The target was a response regulator transcription factor from an unclassified Bradyrhizobium, possibly just one domain of it.

Target sequence: MQACDHIIIVDDDPSILKAVARLLRREGYKPVPFSSVTAFKANAELERAACVILDINLQDGSGIELRQYLNASRADVPVIFITGNEEPAVRQAALNAGCVALVSKPFSASELLVPIKKAVGA

Starting nanobody, numbered sequentially along the chain: QVQLQESGGGLVQAGGSLRLSCTYSGQASRIFLMGWFRQAPGKERETVATIFSGSGFQQYADAVKGRFTISRDNAKDTVYLEMNSLKPEDTAVYYCASFGFGPGGKVTANWGQGTQVTVSS

Computed backbone of the complex, before any changes:
Amino acid sequence: MQACDHIIIVDDDPSILKAVARLLRREGYKPVPFSSVTAFKANAELERAACVILDINLQDGSGIELRQYLNASRADVPVIFITGNEEPAVRQAALNAGCVALVSKPFSASELLVPIKKAVGA
Amino acid sequence: QVQLQESGGGLVQAGGSLRLSCTYSGQASRIFLMGWFRQAPGKERETVATIFSGSGFQQYADAVKGRFTISRDNAKDTVYLEMNSLKPEDTAVYYCASFGFGPGGKVTANWGQGTQVTVSS
């Protein structure tokens, strides 16, 4: 019945959410998009998450801080950060919080899919 | 625009303690991360400790874990670095920096002038 088959994505850019969701469905994954930190915290089914994709720059918070939130309940969940042109110190903060990859915007399908497949063991 | 002012550096014997202060002003409401960084002569600047503005989550370099503590006092618009059990290899110029969301959602960094910490053996 249950499976860790959700790929959660949190990004306040609707174009990114739509594009990533389409890409994930084509690959046989179940995308679960959220447009904010608040929506994610209120609604995410973390027990079903095989991977969480987090934009660092969110309108209502930092994706890096959201990784810390996950450490309280799902420290084991693979996280991929999506990042703009970030300062080295911010990139280091993301790495220290724990992630499988940092993916720079703009990104190709393979730049996102390769780390996802690695994270979920496919 | 964020303005940063460090203080508290100086000369100290190995095993000693110092407390660095960084006062910030300006458009601080967009800051999401502040931190302390250091640069020894001939070396690259490295992260020492960071603190997130929202959660207060702290991160430390391995070399300083258990010896240094970063903290924030919002009433005084100040970030501190409490440095204990100091070693000669901690000798460096220490910088405070803030990271905020700028125009177009880009991260903007602001750096202080630096304060010298010298640890004698």
């Amino acid at each position: 019945m249950q499976a860790c088959d959700h790929i959660i994505i949190v990004d306040d850019d609707p174009s990114i959410l739509k594009a990533v969701a389409r890409l994930l469905r084509r690959e046989g994954y179940k995308p679960v998009p959220f447009s904010s930190v608040t929506a994610f915290k209120a609604n995410a089914e973390l027990e079903r998450a095989a991977c969480v994709i987090l934009d660092i720059n969110l309108q209502d918070g930092s994706g890096i801080e959201l990784r810390q939130y996950l450490n309280a309940s799902r420290a084991d969940v693979p996280v991929i950060f999506i990042t703009g042109n970030e300062e080295p110190a911010v990139r280091q903060a993301a790495l220290n919080a724990g992630c499988v990859a940092l993916v720079s915007k703009p990104f190709s399908a393979s730049e996102l899919l390769v780390p996802i497949k690695k994270a979920v063991g496919a | 625009q964020v303005q940063l002012q460090e203080s508290g550096g100086g000369l100290v014997q190995a095993g000693g303690s110092l407390r660095l202060s960084c006062t910030y002003s300006g458009q601080a409401s967009r800051i999401f991360l502040m931190g302390w960084f250091r640069q020894a002569p001939g070396k690259e600047r490295e992260t020492v400790a960071t603190i997130f503005s929202g959660s207060g989550f702290q991160q430390y370099a391995d070399a300083v874990k258990g010896r240094f503590t970063i903290s924030r006092d919002n009433a005084k618009d100040t970030v501190y670095l409490e440095m204990n059990s100091l070693k000669p290899e901690d000798t460096a110029v220490y910088y405070c920096a803030s990271f905020g969301f700028g125009p177009g959602g880009k991260v903007t960094a602001n750096w202080g002038q630096g304060t010298q910490v010298t640890v004698s053996s």

All structures and effects described here were predicted by computation, and none was measured.

The first variant was F52->W + S55->Y, in the binder's CDR2. The starting nanobody was the template, meaning the best design so far, and it could not be placed reliably on the target, so neither old residue had known contacts. Incorporating the pair was predicted to reduce affinity. The bulkier aromatics left the placement uncertain, with no contacts to explain the loss.

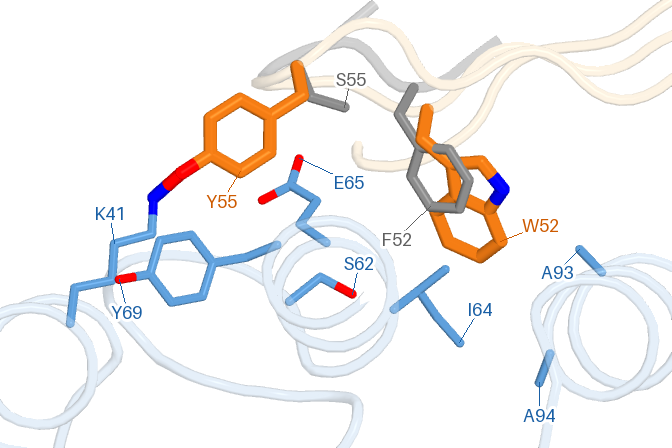
F52->W + S55->Y near target I64, E65 and Y69, with old side chains in gray, new ones in orange and target residues in blue. These views use one predicted model apiece and draw its polar contacts as dashes; the description keeps to bonds found in a majority of the models.

Next came S55->N + G56->R in CDR2, together with F101->N in CDR3, again at positions with no established partners. Introduced into the binder, these gave a predicted affinity that was roughly conserved. The binding mode remained unclear, so this said little about what each position tolerated.

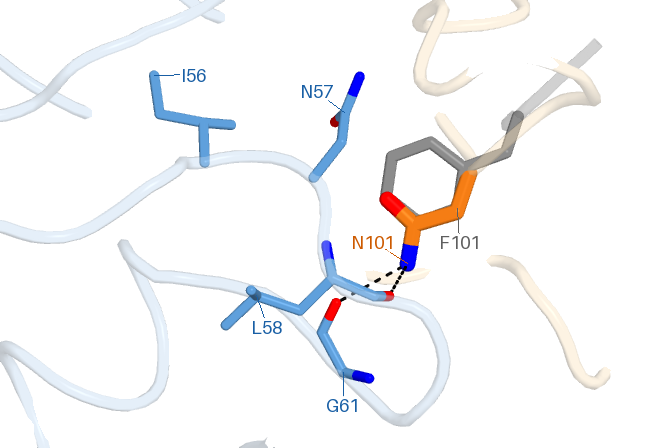
F101->N beside target I56, N57, L58 and G61.

F99->Y + F101->I + A109->P altered CDR3, whose contacts were still unknown. Adding these to the binder was expected to make binding weaker, and no dependable complex emerged. Proline restricts the backbone and tyrosine adds a polar hydroxyl, but neither could be singled out as the cause.

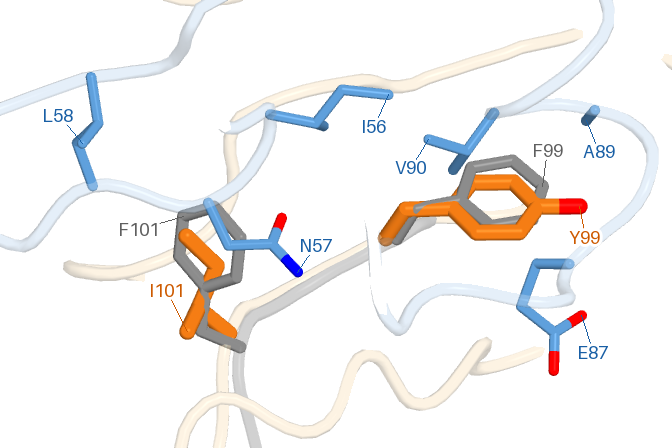
F99->Y + F101->I with target I56, N57, E87, A89 and V90.

F99->L changed just one of those unplaced CDR3 residues. With this mutation, predicted binding went down. Leucine kept the hydrophobic character, so the size or flat shape of the ring may have mattered, though the model was too uncertain to show how.

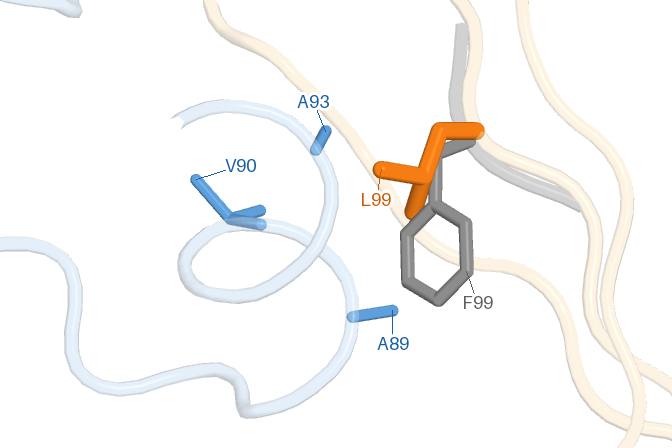
F99->L near target A89, V90 and A93, with the old binder superimposed on the new pose.

Q59->Y replaced a flexible amide at the end of the binder's CDR2, with no identified partner, by an aromatic ring. Incorporating it was predicted to lower affinity. The nanobody still had no settled position, and the reason for the drop stayed open.

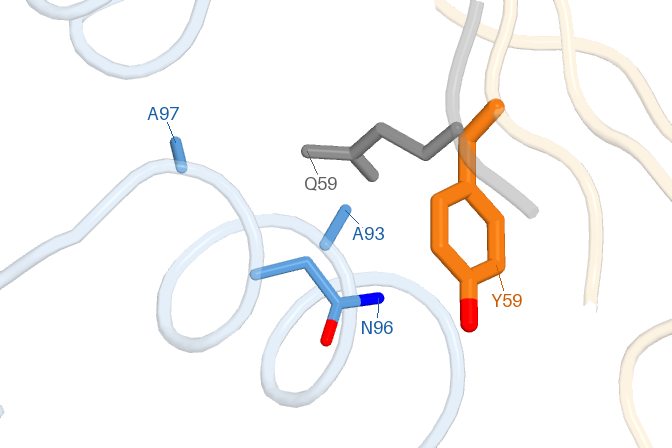
Binder Q59->Y with target A93, N96 and A97.

F32->N + L33->K + G56->N made two hydrophobic CDR1 residues polar and gave a CDR2 glycine a side chain. None had assignable contacts. In the binder, the combination gave a computed affinity that was compromised. Losing nonpolar surface was a possible cause, but there was no trustworthy pose to check it against.

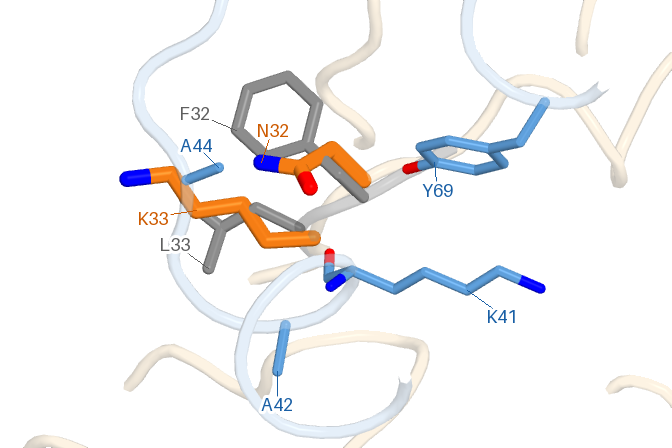
F32->N + L33->K near target K41, A42, A44 and Y69, with the old binder overlaid on the new pose.

G56->R + V107->S put a positive charge in CDR2 and a small hydroxyl in CDR3, where the old residues' partners were likewise unknown. Adding them was expected to leave binding about the same. As with the earlier variant carrying G56->R, the docking stayed ambiguous.

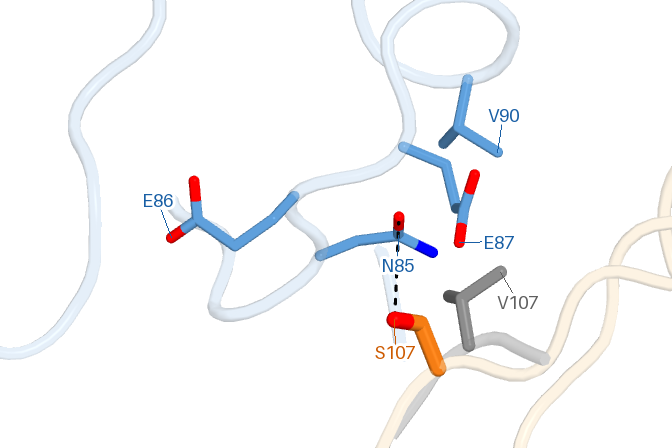
V107->S with target N85, E86, E87 and V90.

K106->Y + A109->H brought rings into two CDR3 positions that had no defined contacts. Modelled binding fell with this pair. The complex was again unresolved and offered no explanation, and the starting sequence remained the template.

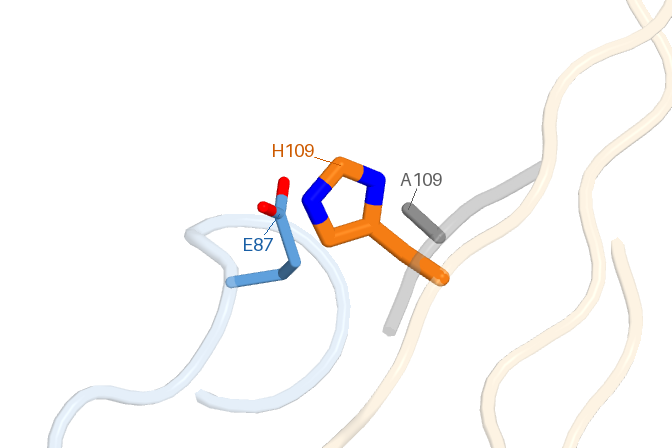
A109->H next to target E87.

S53->I + G54->L swapped two small CDR2 residues, also without known partners, for larger aliphatic ones. Incorporating them was predicted to boost affinity, and this variant became the template. The nanobody now had a credible position on the target, yet I53 made no consistent contact and L54 only grazed target E65. Such sparse contacts did not explain the gain. The mutations may have acted through the shape of the loop, since replacing a glycine narrows the conformations available.

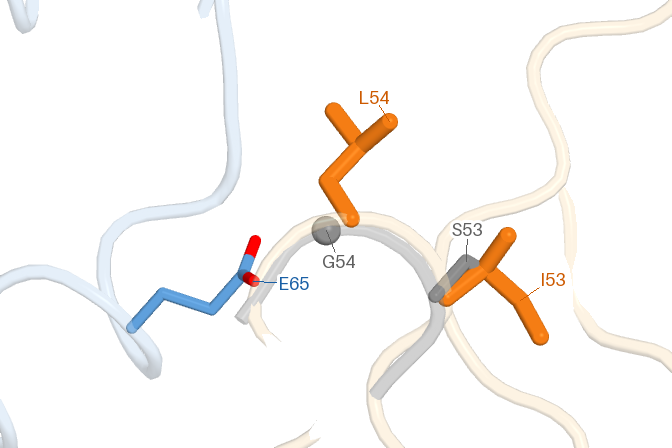
S53->I + G54->L beside target E65.

F99->H + F101->I was made on this new template. Binder F99 lay against target E87, A89 and V90, while F101 rested on the target loop residues I56 and N57. Introduced together, the mutations gave a predicted affinity that was badly compromised, and the defined pose was lost. Histidine is more polar than phenylalanine and probably suited the A89 and V90 surface poorly. That would agree with the earlier losses involving position 99, although I101 could have contributed.

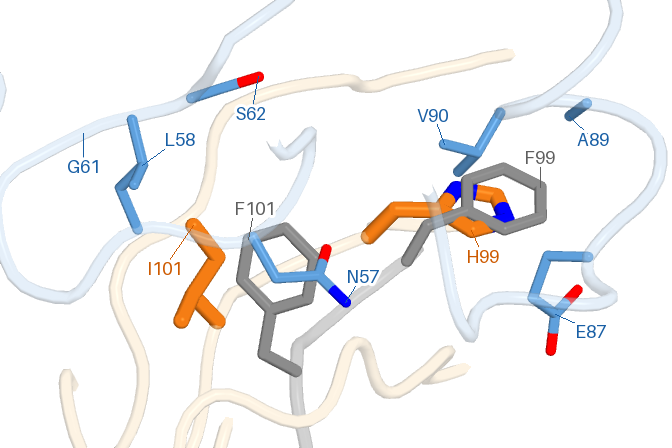
F99->H + F101->I with target N57, S62, E87, A89 and V90.

R30->H + L33->E + A109->R spanned CDR1 and CDR3. Binder R30 had brushed target N57 and Q59, L33 had lightly touched V90 and A93, and A109 had sat against E87. Adding the three was expected to make binding much weaker, and the nanobody could no longer be placed. A carboxylate by the nonpolar V90 and A93 was a plausible culprit. Arginine near E87 might have looked attractive for its charge, but any benefit was not enough to rescue the combination.

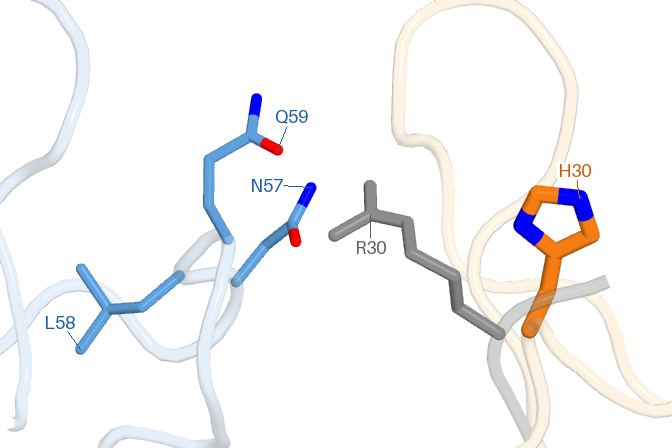
R30->H near target N57, L58 and Q59, with the variant superimposed on the earlier design's pose.

F101->N + G105->S changed the part of CDR3 facing target N57. Binder F101 had contacted I56 and N57, and G105 had only skimmed N57. Predicted binding stayed essentially put, so the template was kept. N101 still met N57 and hydrogen bonded to the backbone of target L58, while S105 made a backbone hydrogen bond to N57. Binder F32 also gained contact with target S62. The new interactions may have offset the lost ring, suggesting that position 101 did not need an aromatic.

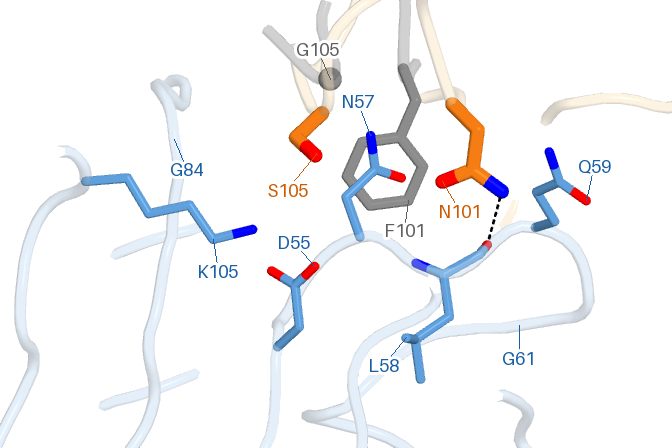
F101->N + G105->S with target D55, N57, L58 and Q59.

F52->L + F57->V + Q58->T reworked CDR2. Binder F52 had leaned on I64 and E65 in a target helix, F57 on Q68 of the same helix, and Q58 had no lasting contact. Incorporating the set was predicted to raise affinity greatly, and it became the template.

L52 kept I64 and E65 and also reached Q68, V57 stayed on Q68, and T58 had no regular partner. Elsewhere, binder R30 gained a hydrogen bond to the backbone of target Q59, F32 met S62 and L33 met A89. The binder's own Q59 lost its packing and hydrogen bond with target A93. Smaller hydrophobic side chains may have let the whole nanobody seat better, though no single mutation could be credited.

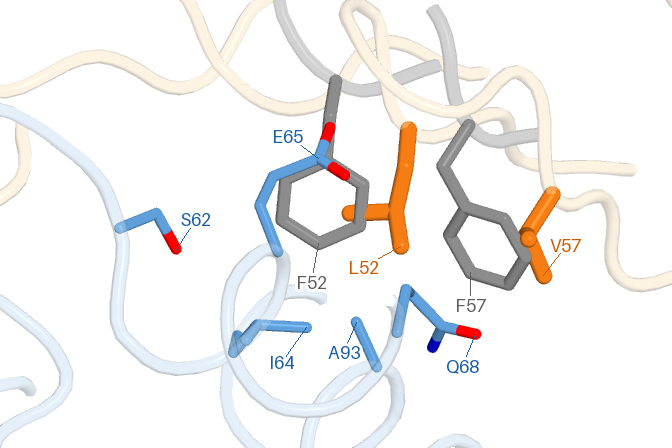
F52->L + F57->V with target I64, E65 and Q68.

In L52->I + S55->E + G105->S, all three old residues were engaged. Binder L52 touched target I64, E65 and Q68. S55 hydrogen bonded to E65 through both backbone and side chain and lay against Q68, and the G105 backbone bonded to N57. Introduced into the binder, the mutations gave a computed affinity that was severely compromised, with no reliable pose left. Glutamate at 55 was the likeliest problem, as it replaced a hydroxyl bonded to E65 with a repelling charge. Isoleucine's different branching may also have hurt, whereas G105->S had already appeared in a neutral variant.

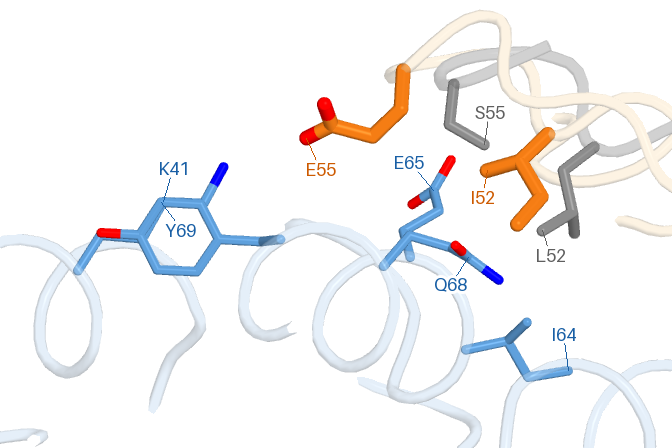
L52->I + S55->E with target I64, E65, Q68 and Y69.

F101->T was tried alone, at a point where the binder's ring contacted target I56, N57 and S62. Adding it was expected to make binding tighter, and it was carried into the template. T101 kept N57 and S62 but gave up I56, and the backbone hydrogen bond from binder G105 to N57 disappeared too. The contacts therefore did not account for the gain. A small polar residue may simply have fitted this largely polar loop surface better, which was compatible with the neutral results for variants carrying asparagine there.

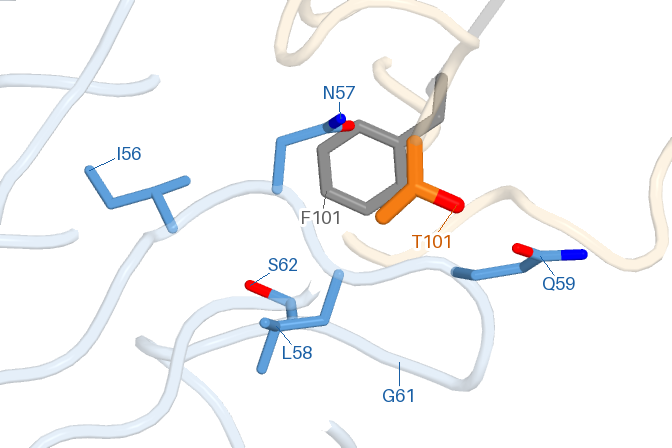
F101->T with target I56, N57, L58 and S62.

F32->H + F99->E replaced two binder rings that shared target V90. F32 also touched S62, and F99 also touched E87 and A89. With this pair, predicted binding dropped sharply and the placement became uncertain. The likely reason was the loss of hydrophobic cover over V90, worsened by a negative charge next to E87. Their separate effects were unknown, but every variant that replaced F99 had fared worse than its template.

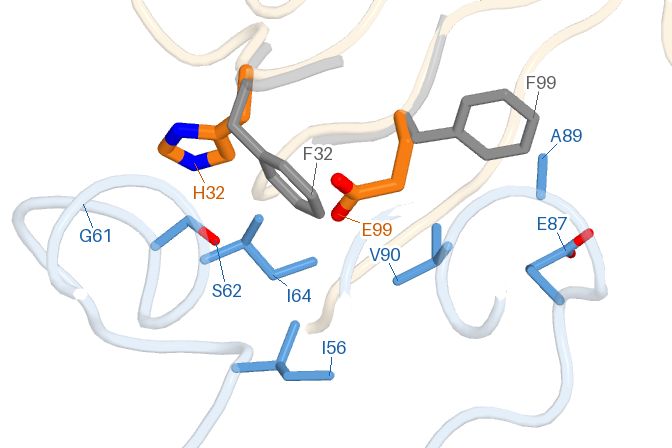
F32->H + F99->E near target S62, E87, A89 and V90, with the variant overlaid on the earlier design's pose.

L54->E + G105->S combined a CDR2 and a CDR3 mutation. Binder L54 lay against target E65 and bonded to it through the backbone, while G105 made glancing contact with N57 and G84. Incorporating both was predicted to increase affinity, making this variant the template.

E54 kept the interactions with E65 and added a salt bridge to target K41, which may have outweighed having a like charge close to E65. S105 lightly touched target N57, G84, E86 and K105. The backbones of binder G104 and K106 gained hydrogen bonds to N57, and V107 gained contact with E86. The salt bridge, a better seated CDR3 or both could have produced the improvement.

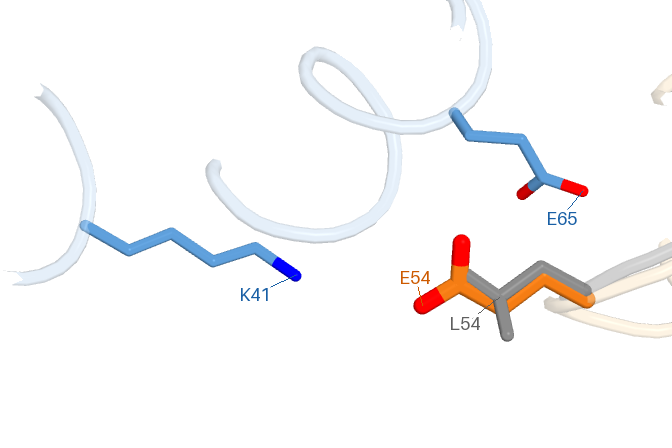
L54->E with target K41 and E65.

That variant was the best overall, with a confidently modelled interface and far better predicted binding than the start. Relative to the starting nanobody, it carried F52->L + S53->I + G54->E + F57->V + Q58->T + F101->T + G105->S.

Final sequence: QVQLQESGGGLVQAGGSLRLSCTYSGQASRIFLMGWFRQAPGKERETVATILIESGVTQYADAVKGRFTISRDNAKDTVYLEMNSLKPEDTAVYYCASFGTGPGSKVTANWGQGTQVTVSS

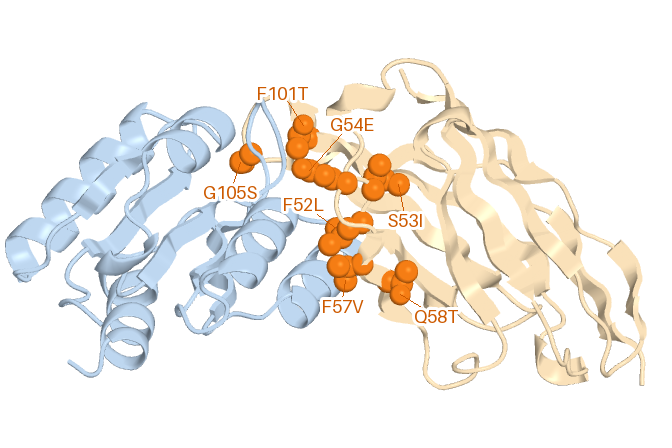
The whole final complex, with the target in pale blue, the binder in pale orange and side chains that differ from the start as orange spheres.

Taken together, the predictions favored hydrophobic cover over target A89, V90 and A93, supplied by binder F32, L33, F99, V107 and the framework residue F37. Phenylalanine at 99 had the most support, since even leucine did worse there, albeit before the pose had settled. Along the target helix bearing I64, E65 and Q68, the preferred combination had moderately sized aliphatic residues at binder 52 and 57, serine at 55, and backbone hydrogen bonds from 53 through 55 to E65. At the target's N57 loop, the models favored a small threonine at binder 101, with the backbones of G102, G104 and K106 providing the hydrogen bonds.

Acidic residues appeared to depend on their neighbours. Glutamate was part of a predicted gain at binder 54, where it could reach target K41, but part of large predicted losses at 55, facing E65, and at 33 and 99, facing the nonpolar patch. Those losses came from combined mutations, so the blame was inferred. The predictions favored keeping that patch covered by nonpolar side chains, avoiding extra aromatic bulk in CDR2, and placing a negative charge only where the target offered a positive partner.